The target is ribosome maturation factor RimP from Bacteroidota.

Target sequence: MSTDYKQKIEELLQPLLENDKFFVVDIKVSMSRINSKVTVLLDSDEGIMIDQCSEISRKLGKDLDEIMPDKYTLEVSSPGIDFPLKSERMYLKNVGRTLKVVLNDGKEMKGKLEGLANREITIIEDKKRTGKAKNEPVEPVIISLDNIKEAQVVISFK

Starting minibinder sequence: EEEEEEEEEEEEEKTPEEIEEEARKKYPYITKTFRWRYKGGKREYIIRFTVIDKNGNRKTLVYRLR

Here is the predicted structure of the unmutated complex.
């Protein structure tokens, strides 16, 4: 049978996503003789609520009981606000927020995410401008997802 | 990013929705982490909210459901 618990869990989880209402952000499986652990990060375009996490974990846990050792831990969670953006849906959910983007060449930039289309994001960069430049339009930067090493939301306190 | 457990009170019989609503009233930023465990044929349910207060301090609120 399958030797990949992650793939099996993905299959069990798929019908619980309610026609793509929810999407998988990450699945991590740790199998051990003593304490096996399954961690599932889920989200939705409106944001997953705690009672939705609870219902999904109940249903998934019922299926996992058939394939997991008697002693295991299941965690079903929303991602943290600054969890790396790994899919187009995650970027789209965060339009309007400030991102920190690390490019494949190691360069970093920070700016407001204006949109995503054709696998490219549009960022209005956070640059300090002085004097006359304050009145000029900020030029958008277009970045291919293929050129992004890592991106995440920056939490603003002001 | 470090988690802090600030509250370990377990007395309330509130629904997960009620707990979430109260947290949203107290904190300008909230990220939700629901943690559910299955342990030895008995399930234990733990809700963890990671919240960020007005000063940028991260806190973890922990609730054990019965």
């Amino acid at each position: 049978m399958s030797t990949d618990y992650k793939q099996k869990i993905e299959e069990l989880l798929q019908p619980l996503l309610e026609n793509d209402k929810f999407f998988v952000v990450d699945i991590k499986v740790s199998m051990s003789r003593i304490n096996s652990k399954v961690t599932v990060l889920l989200d939705s375009d409106e944001g997953i609520m705690i009672d939705q996490c609870s219902e999904i974990s109940r249903k998934l846990g019922k299926d996992l009981d058939e394939i997991m050792p008697d002693k295991y831990t299941l965690e079903v969670s929303s991602p943290g606000i600054d969890f790396p953006l790994k899919s187009e849906r995650m970027y789209l959910k965060n339009v309007g927020r400030t991102l920190k983007v690390v490019l494949n060449d190691g360069k970093e930039m920070k700016g407001k995410l204006e949109g995503l289309a054709n696998r490219e994001i549009t960022i209005i960069e956070d640059k300090k401008r002085t004097g006359k430049a304050k009145n000029e339009p900020v030029e958008p930067v277009i970045i291919s997802l293929d050129n992004i090493k890592e991106a995440q939301v920056v939490i603003s306190f002001k | 990013e470090e988690e802090e457990e600030e509250e370990e009170e377990e007395e309330e019989e509130k629904t997960p929705e009620e707990i979430e609503e109260e947290a949203r009233k107290k904190y300008p930023y909230i990220t939700k982490t629901f943690r559910w465990r299955y342990k030895g044929g008995k399930r234990e349910y733990i809700i963890r909210f990671t919240v960020i207060d007005k000063n940028g301090n991260r806190k973890t609120l922990v609730y054990r459901l019965r």

All structures here, and all judgments of whether binding rises, falls or holds, are computed rather than measured.

## Step 1: E1Y

Is E1Y harmful or helpful to the complex?

Result: Neither; it is predicted to be roughly neutral. Neither side chain makes a lasting target contact from this terminal loop. The starting design remains the reference, the best design so far, on which each step is built and against which it is judged.

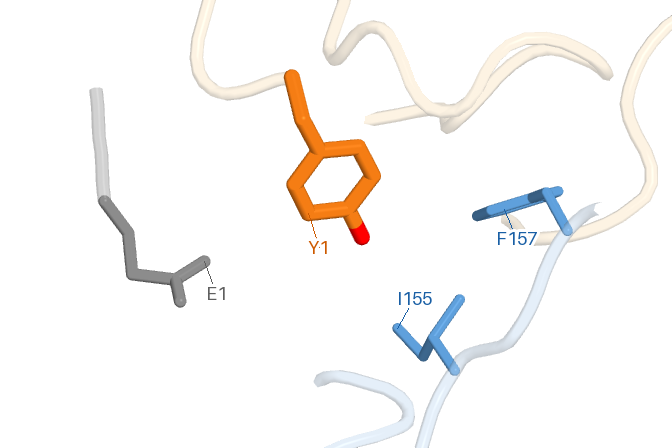
E1Y near target I155 and F157, with the old binder overlaid on the new pose (old side chain gray, new orange, target residues blue). These views use one predicted model apiece and draw its polar contacts as dashes; the description keeps to bonds found in a majority of the models.

## Step 2: A23L and R35S

Do A23L and R35S cost any binding?

Result: Yes, predicted binding falls. Binder A23, in the helix, has no steady target contact, while R35 in the first strand forms a salt bridge with target E75. The variant cannot be placed reliably on the target, so its contacts cannot explain the loss or single out either mutation.

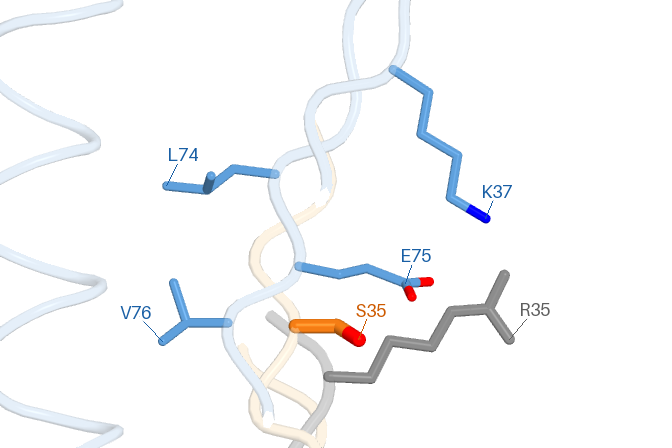
R35S with target K37, L74, E75 and V76.

## Step 3: E20I

If E20I were adopted, would it be worth keeping?

Result: No, modelled binding declines. From the binder's helix, E20 rests against target I50 and hydrogen-bonds to its backbone. Isoleucine preserves the packing, but its side chain cannot form that bond, which probably accounts for the decline.

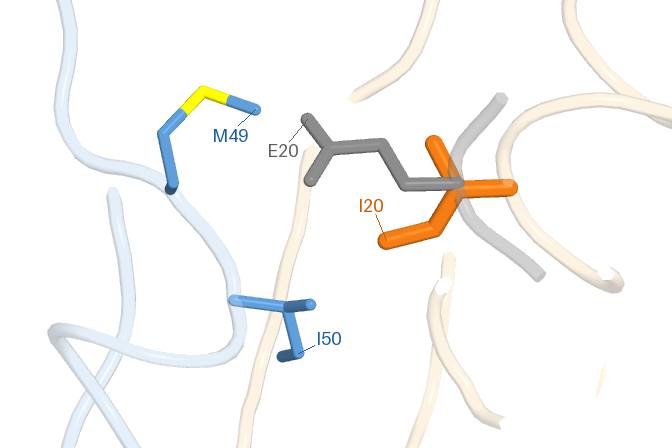
E20I with target M49 and I50.

## Step 4: K32P and R35I

What is the binding consequence of K32P with R35I?

Result: Greatly enhanced predicted binding, making this the new reference. In the binder's first strand, P32 gives up lysine's hydrogen bond to the target I48 backbone, but lies against target M49 and I50 and bonds through its own backbone to S77 and S78. Proline may suit this spot by covering nonpolar surface while stiffening the chain.

Binder I35 still touches target E75, shedding both arginine's salt bridge and its like-charge encounter with target K37. Elsewhere, binder R24 and T31 gain contacts with target M49 and S78, respectively. This step alone cannot divide the credit between the mutations.

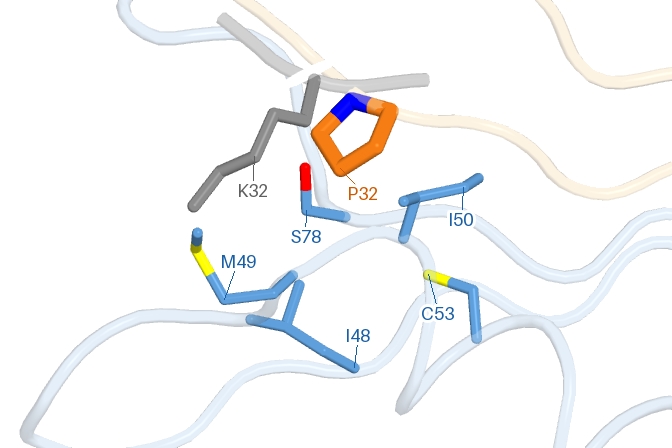
K32P with target I48, M49, I50, C53 and S78.

## Step 5: E17D

Does E17D help or harm the complex?

Result: It is predicted to harm it. The shorter acid on the binder's helix stays near the negative charge of target D51 but no longer packs against it, so repulsion may persist with less to offset it. Binder P32 also loses contact with target M49.

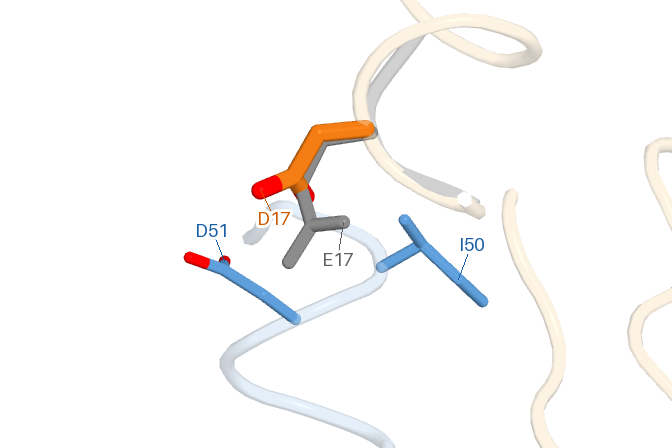
E17D with target I50 and D51.

## Step 6: I52K

Does I52K carry a binding cost?

Result: Yes, a large predicted one. I52, in the binder's second strand, leans on target F157. Lysine instead forms a salt bridge with target D82, and binder contacts with target M49 and S78 are lost elsewhere. The charge pair seems a poor substitute for hydrophobic packing.

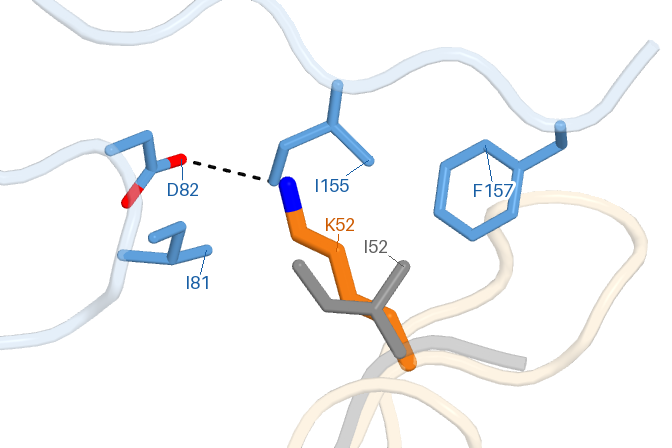
I52K with target I81, D82, I155 and F157.

## Step 7: E20D and T31A

Would E20D and T31A be worth keeping together?

Result: No, computed binding drops sharply. Binder D20 retains the packing and hydrogen bond with target I50 but no longer reaches M49. In the first strand, A31 only grazes target S78, where threonine fits snugly. Binder Y29 also loses its bond to the target S156 backbone. Either shortened side chain, or both, could be responsible.

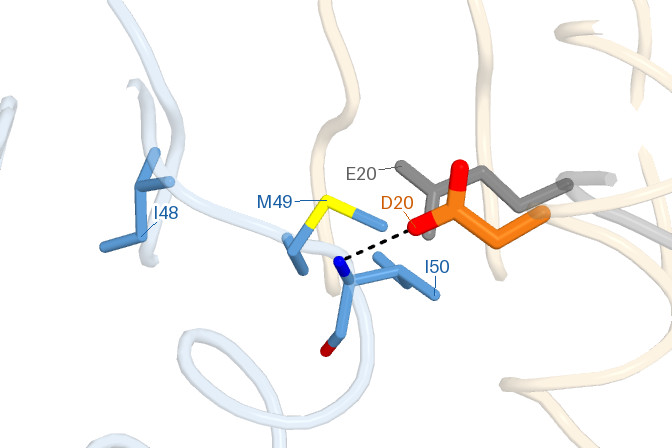
E20D with target I48, M49 and I50.

## Step 8: R58Q

What does the binder mutation R58Q mean for binding?

Result: Reduced predicted binding. This third-strand arginine forms a salt bridge with target D82, whereas neutral glutamine finds no steady partner. Losing the charge pair is the likely cause, though binder P32 also parts from target M49.

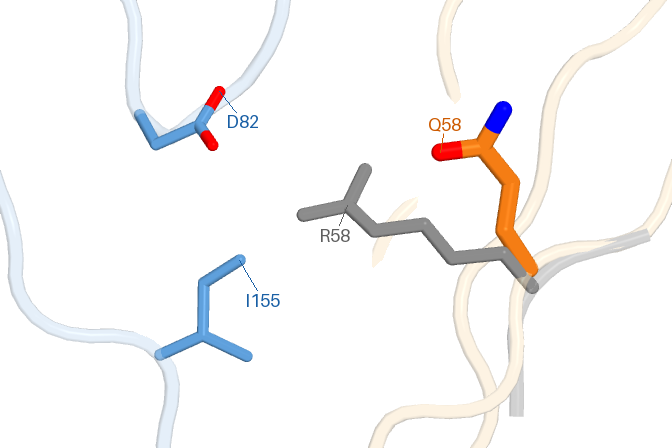
Binder R58Q with target D82 and I155.

## Step 9: E20T and R24D

Are E20T and R24D harmful or helpful?

Result: Very harmful, by prediction. Both original helix residues touch target M49, and E20 also holds target I50; neither replacement keeps a stable contact. Binder P32 loses its contact with target M49 and its bonds to S77 and S78, suggesting that the pair also unsettles the neighbouring strand.

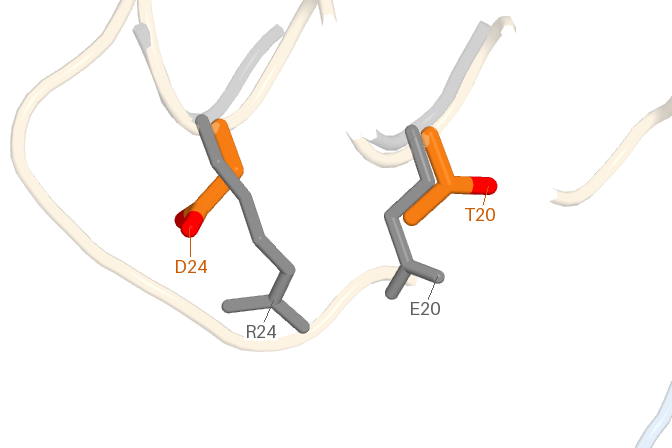
E20T and R24D, with the old binder overlaid on the new pose and no target residue near enough to draw.

## Step 10: E17K

Does E17K cost anything in binding?

Result: No, predicted binding improves, and K17 joins the reference. Binder E17 presses against the like-charged target D51, while lysine only brushes I50 and D51. No salt bridge appears, so relief of repulsion is the likeliest explanation, consistent with aspartate's showing in step 5.

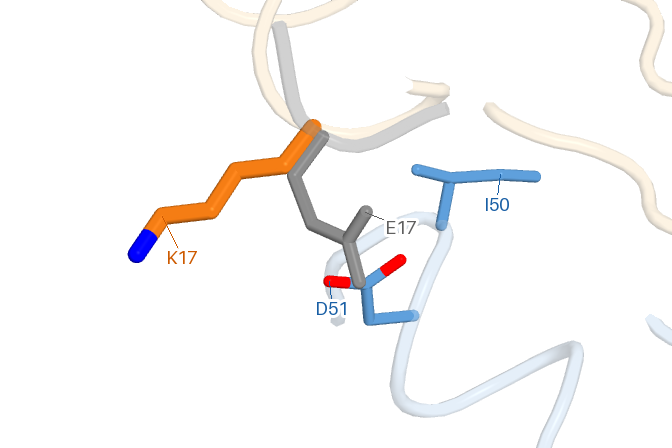
E17K with target I50 and D51.

## Step 11: T33L

If T33L were adopted, would it earn its place?

Result: No, modelled binding falls steeply. In the first strand, binder T33 fits against target E75 and S77 and hydrogen-bonds to S77. Leucine, bulkier and without a hydroxyl, makes only glancing contact. Binder W36, R37 and R48 also lose contacts with target S57, T73 and E75, respectively, suggesting that the poor fit spreads.

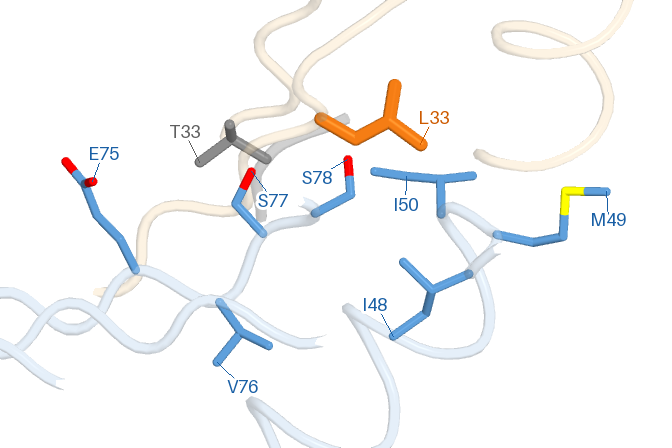
T33L with target I50, E75, V76, S77 and their neighbours.

## Step 12: E3H and P32L

What is the binding consequence of E3H with P32L?

Result: Greatly reduced predicted binding. Binder position 3, in a loop, has no steady target contact either way, which points toward P32L without isolating it. Leucine keeps the backbone bonds and trades target I48 for M49 and C53, while binder R24 loses target M49 and binder W36 loses target S57. Proline's compact, rigid ring may matter more than extra reach.

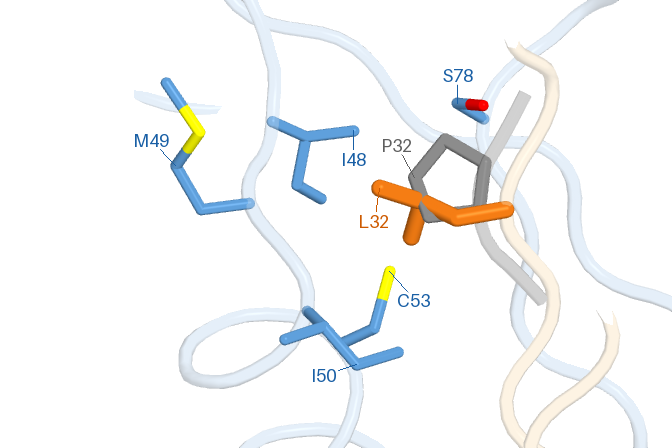
P32L with target I48, M49, I50, C53 and S78.

## Step 13: P32L and T33S

Do P32L and T33S help or harm the complex?

Result: They are predicted to harm it greatly. Binder S33 hydrogen-bonds to target E75 and S77 but lacks threonine's packing against S77. Binder L32 again reaches target M49 and C53, now without the backbone bond to S77. Binder R24 and F49 separate from target M49 and I50, respectively. The repeated loss casts suspicion on P32L, though T33S may contribute.

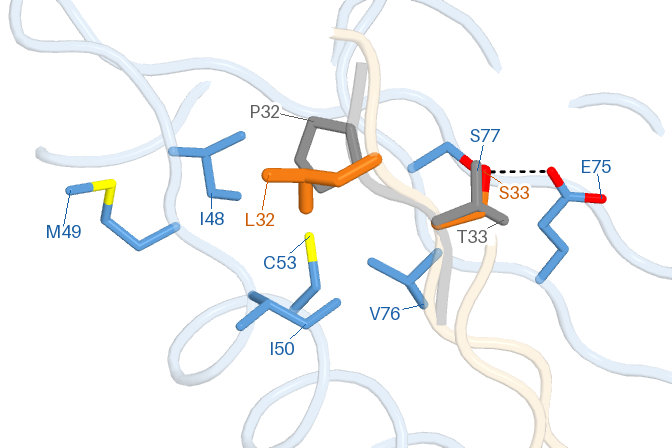
P32L and T33S with target residues including M49, I50, C53, E75 and S77.

## Step 14: K17D and K54D

Is there a binding cost to K17D with K54D?

Result: Yes, computed binding weakens. Binder D17 puts a negative charge back beside target D51, while loop position 54 only skims the target's end, around F157, before and after. Renewed repulsion fits the other position 17 variants, but K54D cannot be ruled out.

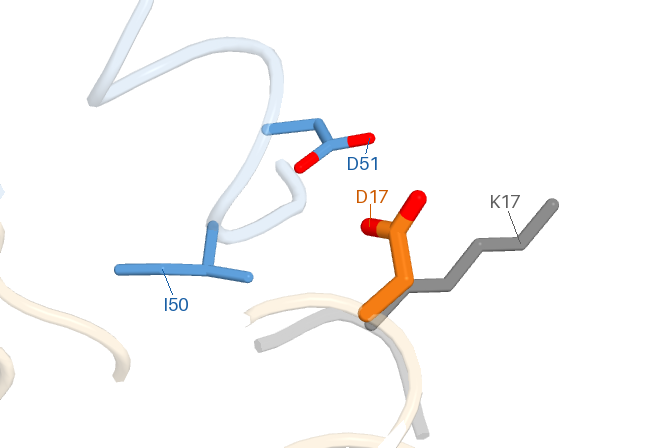
K17D with target I50 and D51.

## Step 15: I35R

Would I35R, restoring the original residue, be worth keeping?

Result: No, predicted binding declines. Arginine regains its salt bridge with target E75 and touches T73, but binder Y29 loses its bond to target S156, and binder W36 loses contact with target S57 and R58. This isolates a benefit of isoleucine in the current reference, perhaps because its branched side chain favors a strand.

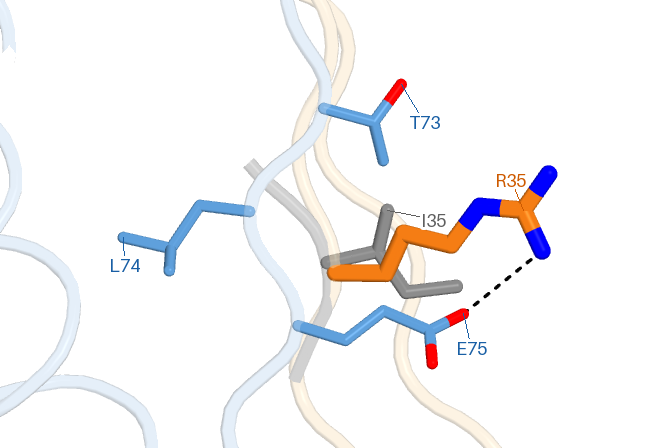
I35R with target T73, L74 and E75.

## Step 16: W36E

What does W36E do to binding?

Result: It enhances predicted binding and is carried into the reference. In the first strand, binder W36 lies against target helix residues S57, R58 and G61, as well as L74. Glutamate keeps the backbone pairing with target L74 and the S57 contact, and adds a hydrogen bond to S57. Binder Y38 and K39 gain contacts with target D70 and K71, respectively. A smaller, polar side chain may let the strand settle closer.

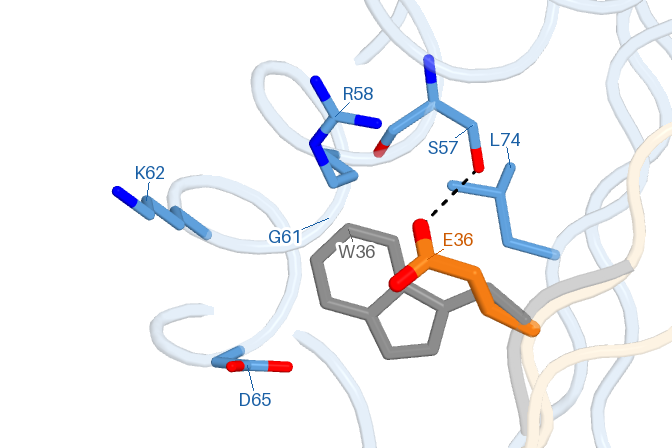
W36E with target S57, R58, G61, K62, D65 and L74.

## Step 17: E11V and Y38K

Are E11V and Y38K harmful or helpful?

Result: Neither; predicted binding barely changes, and the reference stands. Binder loop position 11 has no lasting target contact either way. In the first strand, K38 keeps tyrosine's backbone pairing with target Y72 and its packing against D65 and Y72. It loses target D70 but gains a salt bridge with D65, possibly an even trade.

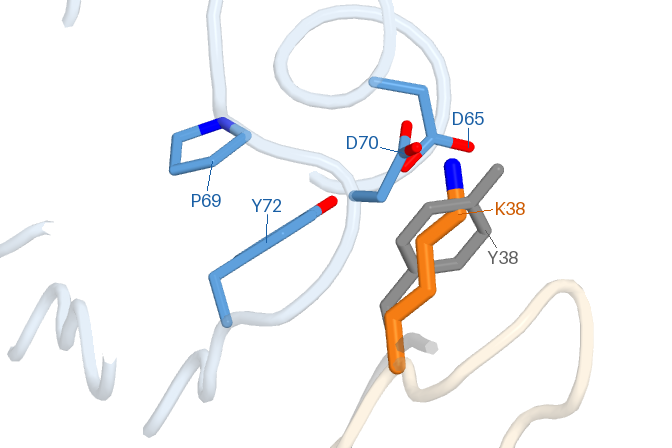
Y38K with target D65, P69, D70 and Y72.

## What the predictions favor

The best design carries E17K, K32P, R35I and W36E, and is predicted to bind far better than the start, with a confidently modelled interface.

Final sequence: EEEEEEEEEEEEEKTPKEIEEEARKKYPYITPTFIERYKGGKREYIIRFTVIDKNGNRKTLVYRLR

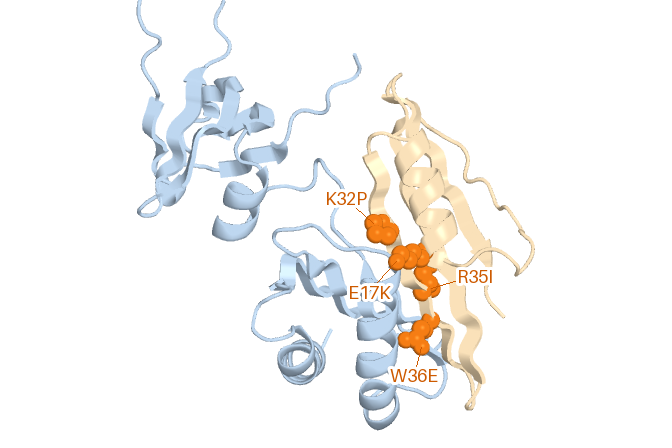
The final complex, with the target pale blue, the binder pale orange and the mutated side chains as orange spheres.

The predictions favor a binder strand whose backbone at positions 32, 34, 36 and 38 pairs with target S78, V76, L74 and Y72. Along it they prefer rigid proline at 32, small hydroxyl-bearing threonine at 33, isoleucine over arginine at 35, and hydrogen-bonding glutamate over tryptophan at 36. Position 38 accepts tyrosine or lysine.

Around that strand, they favor covering target M49 and I50, as binder E20, R24, P32 and F34 do, with E20 also bonding to the I50 backbone. They also favor hydrophobic I52 in the binder, and binder R58 opposite target D82.

They disfavor an acid at binder position 17, leucine at 33 and probably at 32, and salt bridges gained at the expense of packing.